Mutating a minibinder against a carboxypeptidase regulatory-like domain

The starting design is an 89-residue helical minibinder that lays its third and fourth helices across the strands and loops of its target, a bacterial carboxypeptidase regulatory-like domain-containing protein. Every structure and outcome here is a computed prediction, not a measurement.

Target sequence: MRKAFLTMICLAISCTTAQAGEIYGTVKESGKPIKAGTKVEVKCAKGSYSAETDKLGSYRLFVPEQGKCTLSIKSSDGSPQMTVNSFEDSARYNLVLEKKDGKSSLRSE

Starting binder: DNEWRRLIKRIRKLLRELRRRFGGEVAREIEELIELREEAEGRSEDARNLAYNQRNSAEDALRRRFSLRTVIRMMRRRAKALRKAIAEQ

In silico complex, binder last:
């Protein structure tokens, strides 16, 4: 009886996940969704996290840490990057890949 | 830029709606965020991108029917980060 109660408490504690947010949104290039399968990578203090865009240019990453991170997109013309913040709630970043003078850059909208 | 000004207008509209519902404490928060907008305008790409994140995340939370208290907490976190980004340039 007491062992079952402690097990239930431990399971409840185990089901309490660490603060985990997603970084998600869309990626556009030239006003259109980016090619499906484009890799989006987010490098933070503790680790790196990645996902690929779908046919609508959407992406979703679990980032199990908070703070300032660097987001990069692997494209045919380079790997432009920008600063993003990870929070304990989910953060929407809608991204625009721009190309000027052969150089790629990345911004949010 | 026009895009930046449109973003700030939408953030201000959202903040005014929250002020109307919550009163005095929210009024101080709204004033702080308006001042942050003034400081962030044209200051850095990091601050600009974070302002877009604030709007888009708050709009998503409201669309998903998160409580207003949750949305305010989300906005406070982002305002804290925005103040850091402005200070760092």
């Amino acid at each position: 009886m007491r062992k079952a109660f402690l097990t239930m408490i431990c399971l409840a504690i185990s089901c309490t996940t660490a603060q985990a947010g997603e970084i998600y949104g869309t990626v556009k290039e030239s006003g259109k969704p980016i090619k499906a399968g484009t890799k989006v990578e987010v490098k933070c203090a503790k680790g790196s996290y990645s996902a690929e865009t779908d046919k609508l240019g959407s992406y979703r990453l679990f980032v199990p840490e908070q703070g300032k991170c660097t987001l990069s997109i692997k494209s045919s013309d380079g790997s432009p990057q920008m600063t993003v913040n990870s929070f304990e709630d989910s953060a929407r970043y809608n991204l625009v890949l721009e190309k000027k003078d052969g150089k790629s850059s990345l911004r949010s909208e | 830029d026009n895009e930046w000004r449109r973003l700030i207008k939408r953030i201000r509209k959202l903040l005014r709606e929250l002020r109307r519902r919550f009163g005095g404490e929210v009024a101080r928060e709204i004033e702080e965020l308006i001042e942050l907008r003034e400081e962030a305008e044209g200051r850095s790409e990091d601050a600009r991108n974070l302002a877009y994140n604030q709007r888009n995340s708050a709009e998503d939370a409201l669309r998903r029917r998160f409580s207003l208290r949750t949305v305010i907490r989300m906005m406070r976190r982002r305002a804290k980060a925005l103040r850091k980004a402005i200070a760092e340039q």

Helix 3 runs from the target's Thr83 to its Arg92, also touching its Ser108 and Glu109. Helix 4 covers the target loop from Phe87 to Ser90. Each trial mutates the parent, meaning the best design so far, and is compared with it.

Trial 1 combines R73M and R78V on helix 4. Arg73 has no steady target contact, while Arg78 rests on the target's Phe87, salt-bridges Asp89 and hydrogen-bonds to the Ser90 backbone. With these mutations, binding would probably be severely compromised. The variant cannot be placed reliably on the target. Losing Arg78 is the likelier cause, though this trial cannot separate the two.

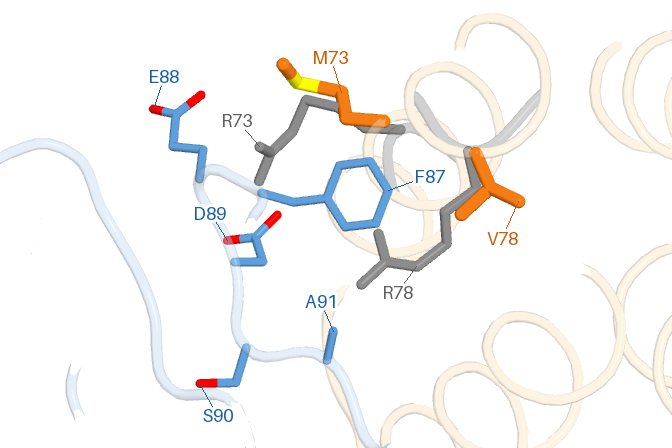
R78V and R73M with target residues Phe87 to Ala91; old side chains are gray, new ones orange and target residues blue. Here and below, any dashes link polar atoms that lie close in one sampled model; the text counts only contacts that most of the models share.

Trial 2 makes N56F on helix 3, where Asn56 touches the target's Arg92 and hydrogen-bonds to its Glu109 backbone. Incorporating it is predicted to reduce affinity sharply. No dependable binding mode emerges, perhaps because the ring is bulky and cannot make that bond.

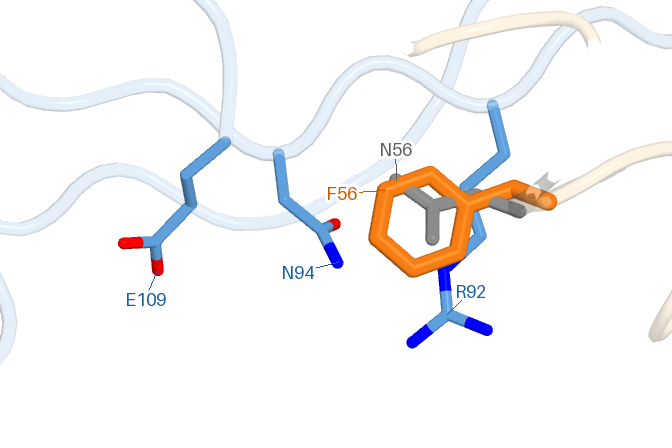
N56F with the target's Arg92, Asn94 and Glu109.

Trial 3, R48E, reverses a positive charge on helix 3 near the target's Arg107. The takeaway is that predicted binding deteriorates. The binder's placement becomes uncertain, so contacts cannot explain why a seemingly complementary charge does worse.

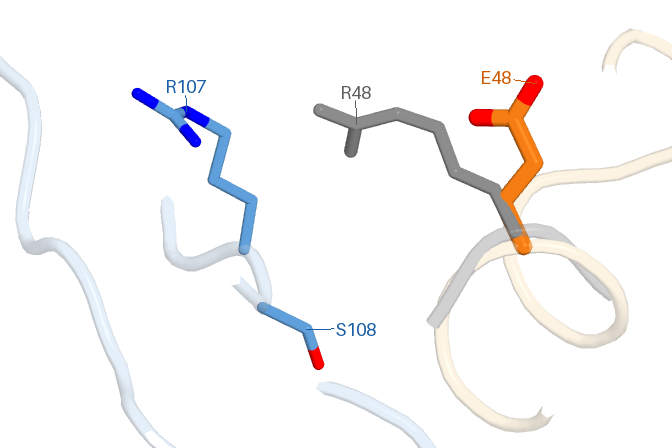
R48E with the target's Arg107 and Ser108.

Trial 4, Y52S, removes a helix 3 ring that lies against the target's Ser108 and Glu109. The modelled interaction suffers. Serine reaches only Ser108, suggesting that the surface covered by tyrosine matters.

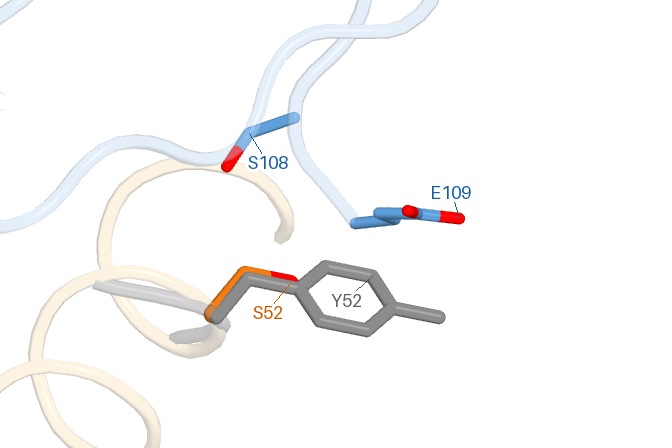
Y52S with the target's Ser108 and Glu109.

Trial 5 pairs D46E with R73K. Asp46, on helix 3, touches the target's Thr83, and Arg73 has no regular partner. Where these mutations are made, predicted affinity is roughly preserved, and the parent stays. Glu46 keeps the Thr83 contact and salt-bridges the target's Lys68, to no evident net benefit, while Lys73 remains unengaged.

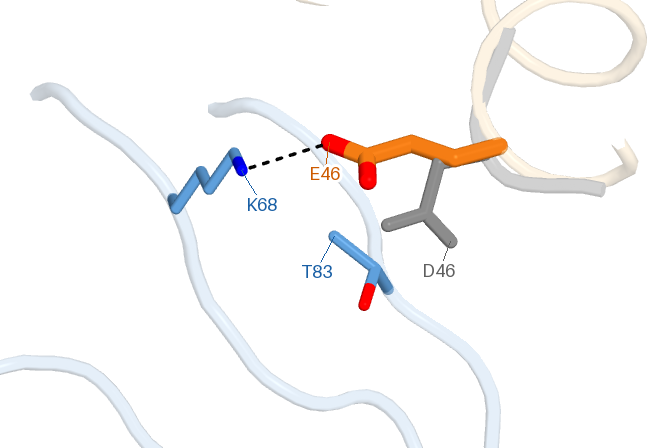
D46E with the target's Lys68 and Thr83.

Trial 6 makes R28E on helix 2, at a position with no lasting target contact. With this mutation, binding would probably be compromised. Glu28 finds no partner either. The binder's Arg64 now sits near the target's Arg60, a possible repulsion, but the cause is unclear.

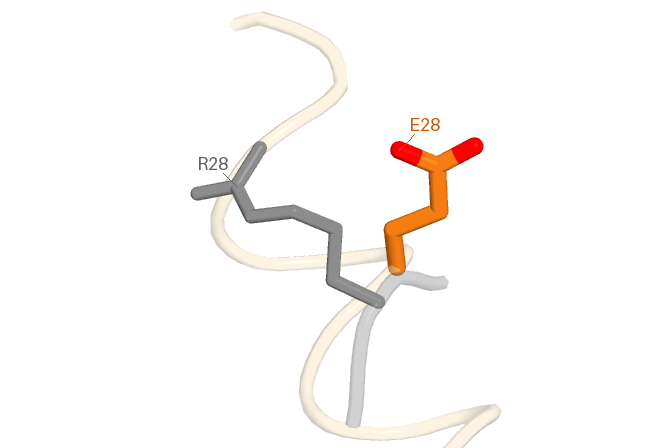
R28E, with no target residue close enough to draw.

Trial 7, A81K, lengthens a small helix 4 side chain that sits against the target's Phe87. Incorporating it is expected to reduce affinity. Lysine still touches the ring, but contacts along helix 3 rearrange, so the extra bulk may shift how the binder sits.

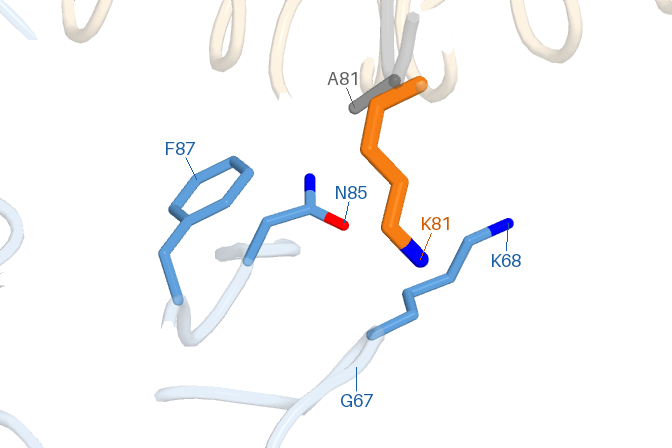
A81K with the target's Gly67, Lys68, Asn85 and Phe87.

Trial 8, R48S, puts a small neutral residue in place of the arginine near the target's Arg107. The computed result is that binding deteriorates. The like-charge pairing disappears, and serine makes no consistent contact. Since glutamate also loses here, Arg48 may support the binder in a way its target contacts do not reveal.

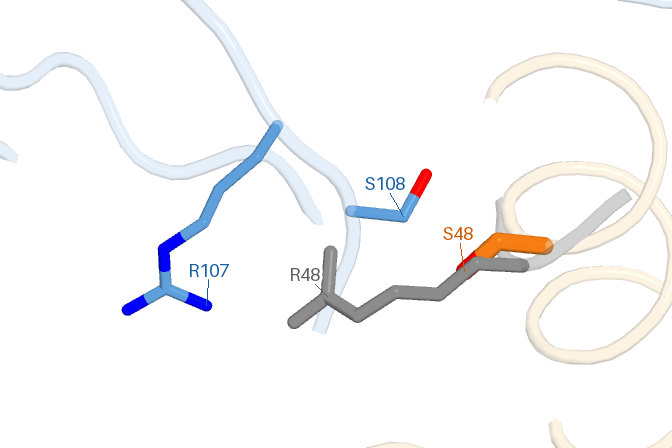
R48S with the target's Arg107 and Ser108.

Trial 9 makes D60L on helix 3. Asp60 salt-bridges the target's Arg92 and hydrogen-bonds to its Tyr24. The predicted interaction suffers badly. No convincing complex forms, plausibly because leucine can satisfy neither polar partner.

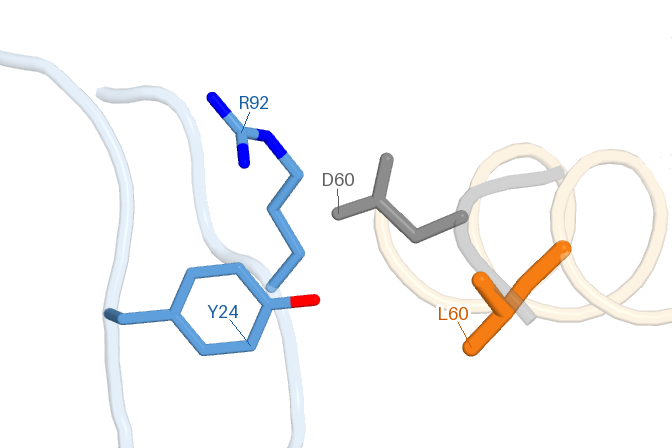
D60L laid onto the parent's pose, with the target's Tyr24 and Arg92.

Trial 10 combines E3H and L50Y. Glu3, on helix 1, lies near the target's similarly charged Glu109, and Leu50, on helix 3, nestles against its Asn85 and Phe87. Where both are mutated, predicted affinity falls steeply. The binding mode is unresolved. Tyrosine may be too large here, but either mutation could be responsible.

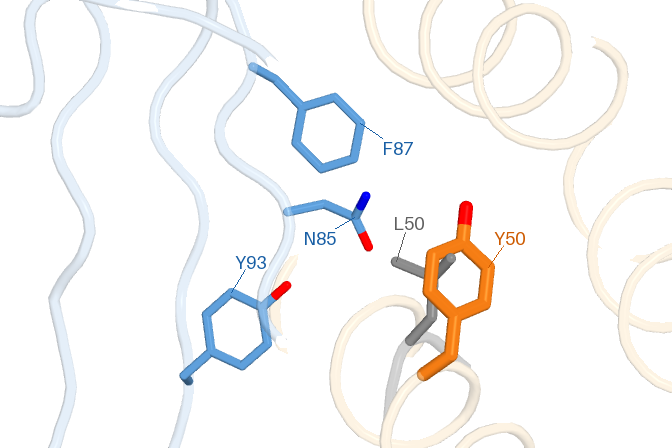
L50Y with the target's Asn85, Phe87 and Tyr93.

Trial 11, R78Y, replaces the arginine that engages the target's Phe87, Asp89 and Ser90. With tyrosine here, binding would probably be greatly weakened. The variant has no reliable placement. A ring could in principle lie against Phe87, but it offers Asp89 no positive charge.

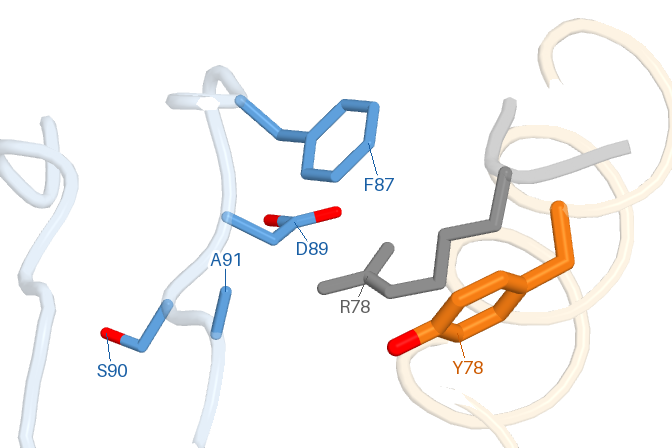
R78Y with the target's Phe87, Asp89, Ser90 and Ala91.

Trial 12, L50M, swaps the leucine beside the target's Asn85 and Phe87 for another hydrophobic residue. Incorporating it is predicted to reduce affinity. The docking is too uncertain to read, but the site may prefer leucine's compact, branched shape.

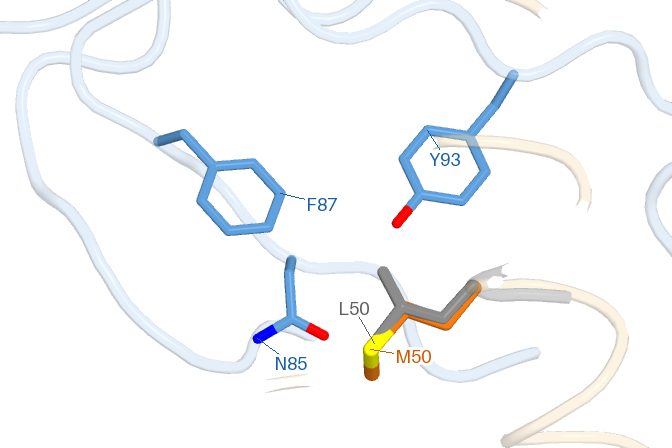
L50M with the target's Asn85, Phe87 and Tyr93.

Trial 13, R78S, shortens the side chain that spans the target's Phe87, Asp89 and Ser90. The takeaway is that modelled binding deteriorates. Serine holds none of those contacts, and several on helix 3 rearrange. Together with the tyrosine result, this suggests that the loop favors arginine's reach and charge.

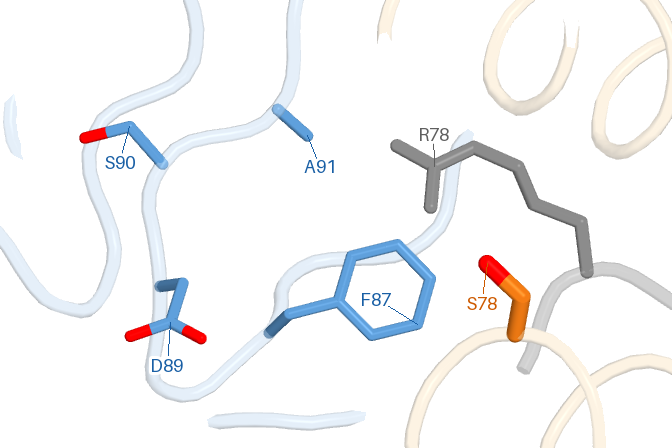
R78S with the target's Phe87, Asp89, Ser90 and Ala91.

Trial 14 makes N53L in the middle of helix 3, where Asn53 hydrogen-bonds to the target's Arg92 backbone and touches its Tyr93. The predicted interaction benefits greatly, and this variant becomes the parent. Leucine settles among the target's Phe87, Ala91 and Tyr93. Elsewhere, the binder's Asn49, Arg55 and Asn56 gain hydrogen bonds to the target backbone at Thr83, Glu109 and Arg92, respectively, while Leu50 leaves Phe87 and Asn56 releases Glu109. Burying this hydrophobic patch probably outweighs the lost bond, especially with Asn56 taking over at Arg92.

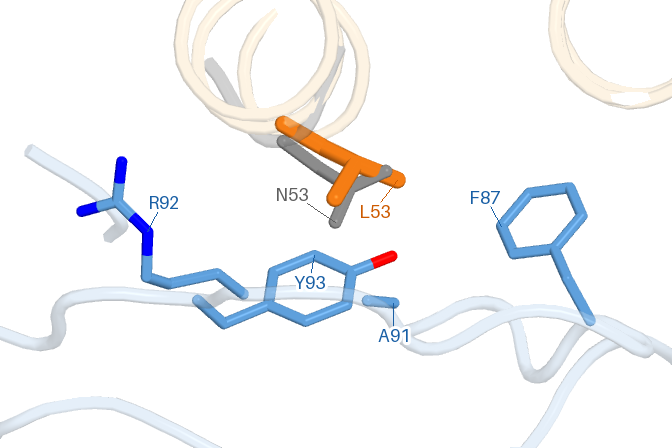
N53L with the target's Phe87, Ala91, Arg92 and Tyr93.

Trial 15 adds R64I and K84T to the new parent. Arg64, on helix 3, only grazes the target's Tyr24, and Lys84, on helix 4, has no stable target contact. Where these mutations are made, predicted affinity drops sharply. Neither new residue engages the target, so contacts do not explain it. Both are beta-branched, which might destabilize their helices.

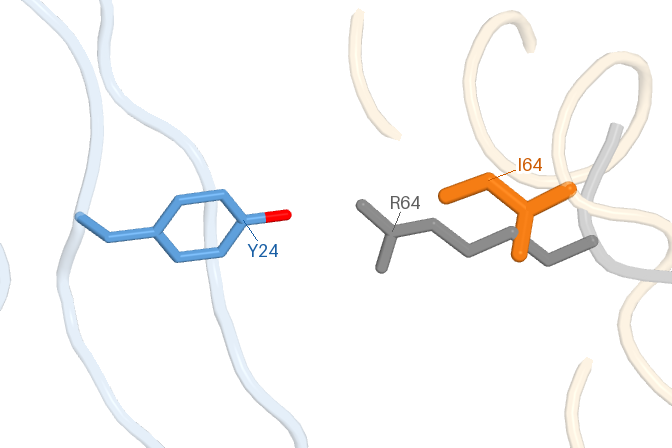
R64I with the target's Tyr24.

Trial 16 combines N56D and E88D. Asn56 now leans on the target's Arg92 and bonds to its backbone, while the binder's Glu88, on helix 4, salt-bridges the target's Lys68. With both mutations, binding would probably be much poorer. Asp56 trades the backbone bond for a salt bridge to Arg92, Asp88 keeps its bridge, and the binder's Arg78 loses its bond to the target's Ser90. Aspartate's inability to donate a side-chain hydrogen bond may matter, though neither mutation is tested alone.

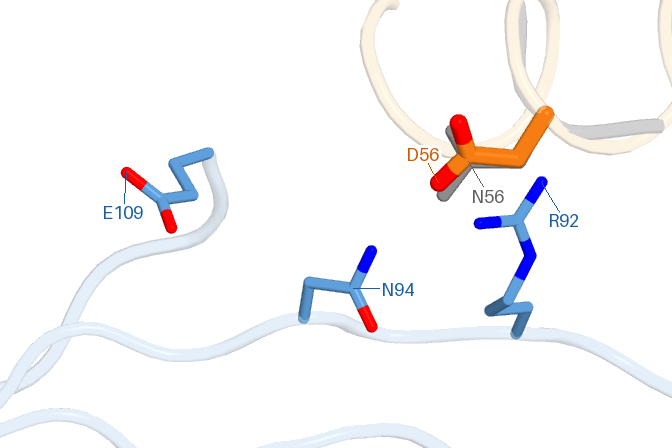
N56D with the target's Arg92, Asn94 and Glu109.

Trial 17 pairs E38K with D46E. Glu38, on helix 2, has no persistent target contact, while Asp46 in this parent touches the target's Thr83 and salt-bridges its Lys68. Where both are mutated, predicted affinity climbs, and the pair is kept. Glu46 retains those contacts, lies along Lys68 and hydrogen-bonds to the target's Asn85, and the binder's Glu45 now meets Thr83. Glutamate's longer reach is a plausible reason. However, D46E gives no gain alongside R73K in trial 5, and Lys38 could contribute despite having no steady partner.

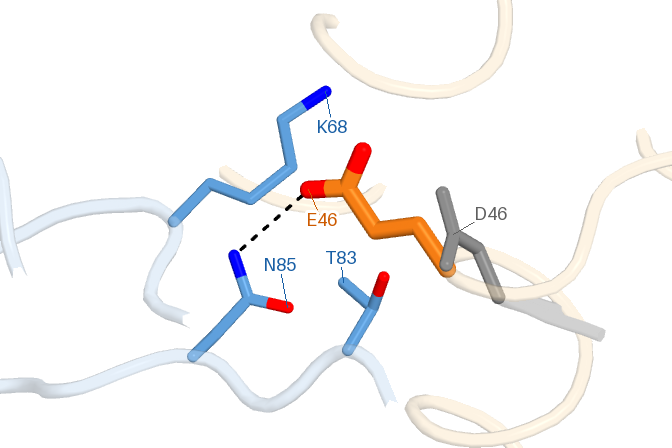
D46E with the target's Lys68, Thr83 and Asn85.

The best design carries E38K, D46E and N53L. Its interface is confidently modelled, and it is predicted to bind far better than the start.

Final binder: DNEWRRLIKRIRKLLRELRRRFGGEVAREIEELIELRKEAEGRSEEARNLAYLQRNSAEDALRRRFSLRTVIRMMRRRAKALRKAIAEQ

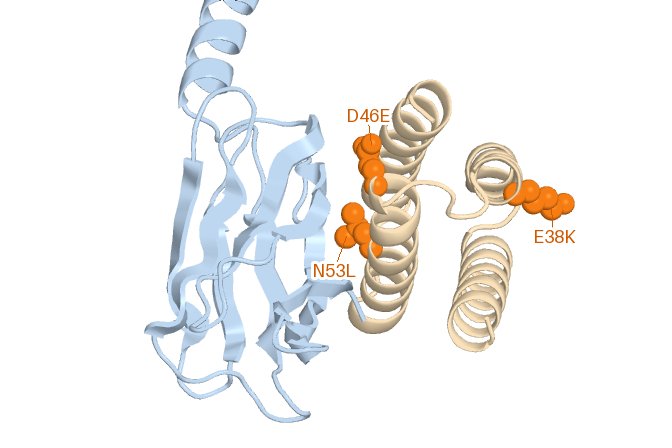
The final complex, with the target pale blue, the binder pale orange and side chains that differ from the start as orange spheres.

Against this target, the predictions favor a hydrophobic center ringed by specific polar contacts. The clearest gain is leucine at binder position 53, facing the target's Phe87, Ala91 and Tyr93. Around it, the binder does best with branched Leu50, broad Tyr52 and small Ala81. The favored charges are Arg78 for the target's Asp89, Asp60 for its Arg92 and, more tentatively, Glu46 for its Lys68 and Asn85. Asparagine at binder position 56 appears well suited to bonding with the target backbone.

The predictions argue against larger side chains at binder positions 50, 56 and 81, and against removing the charges at 60 and 78. They also favor keeping the binder's Arg28 and Arg48, a reminder that a residue that looks idle or repulsive is not necessarily safe to replace.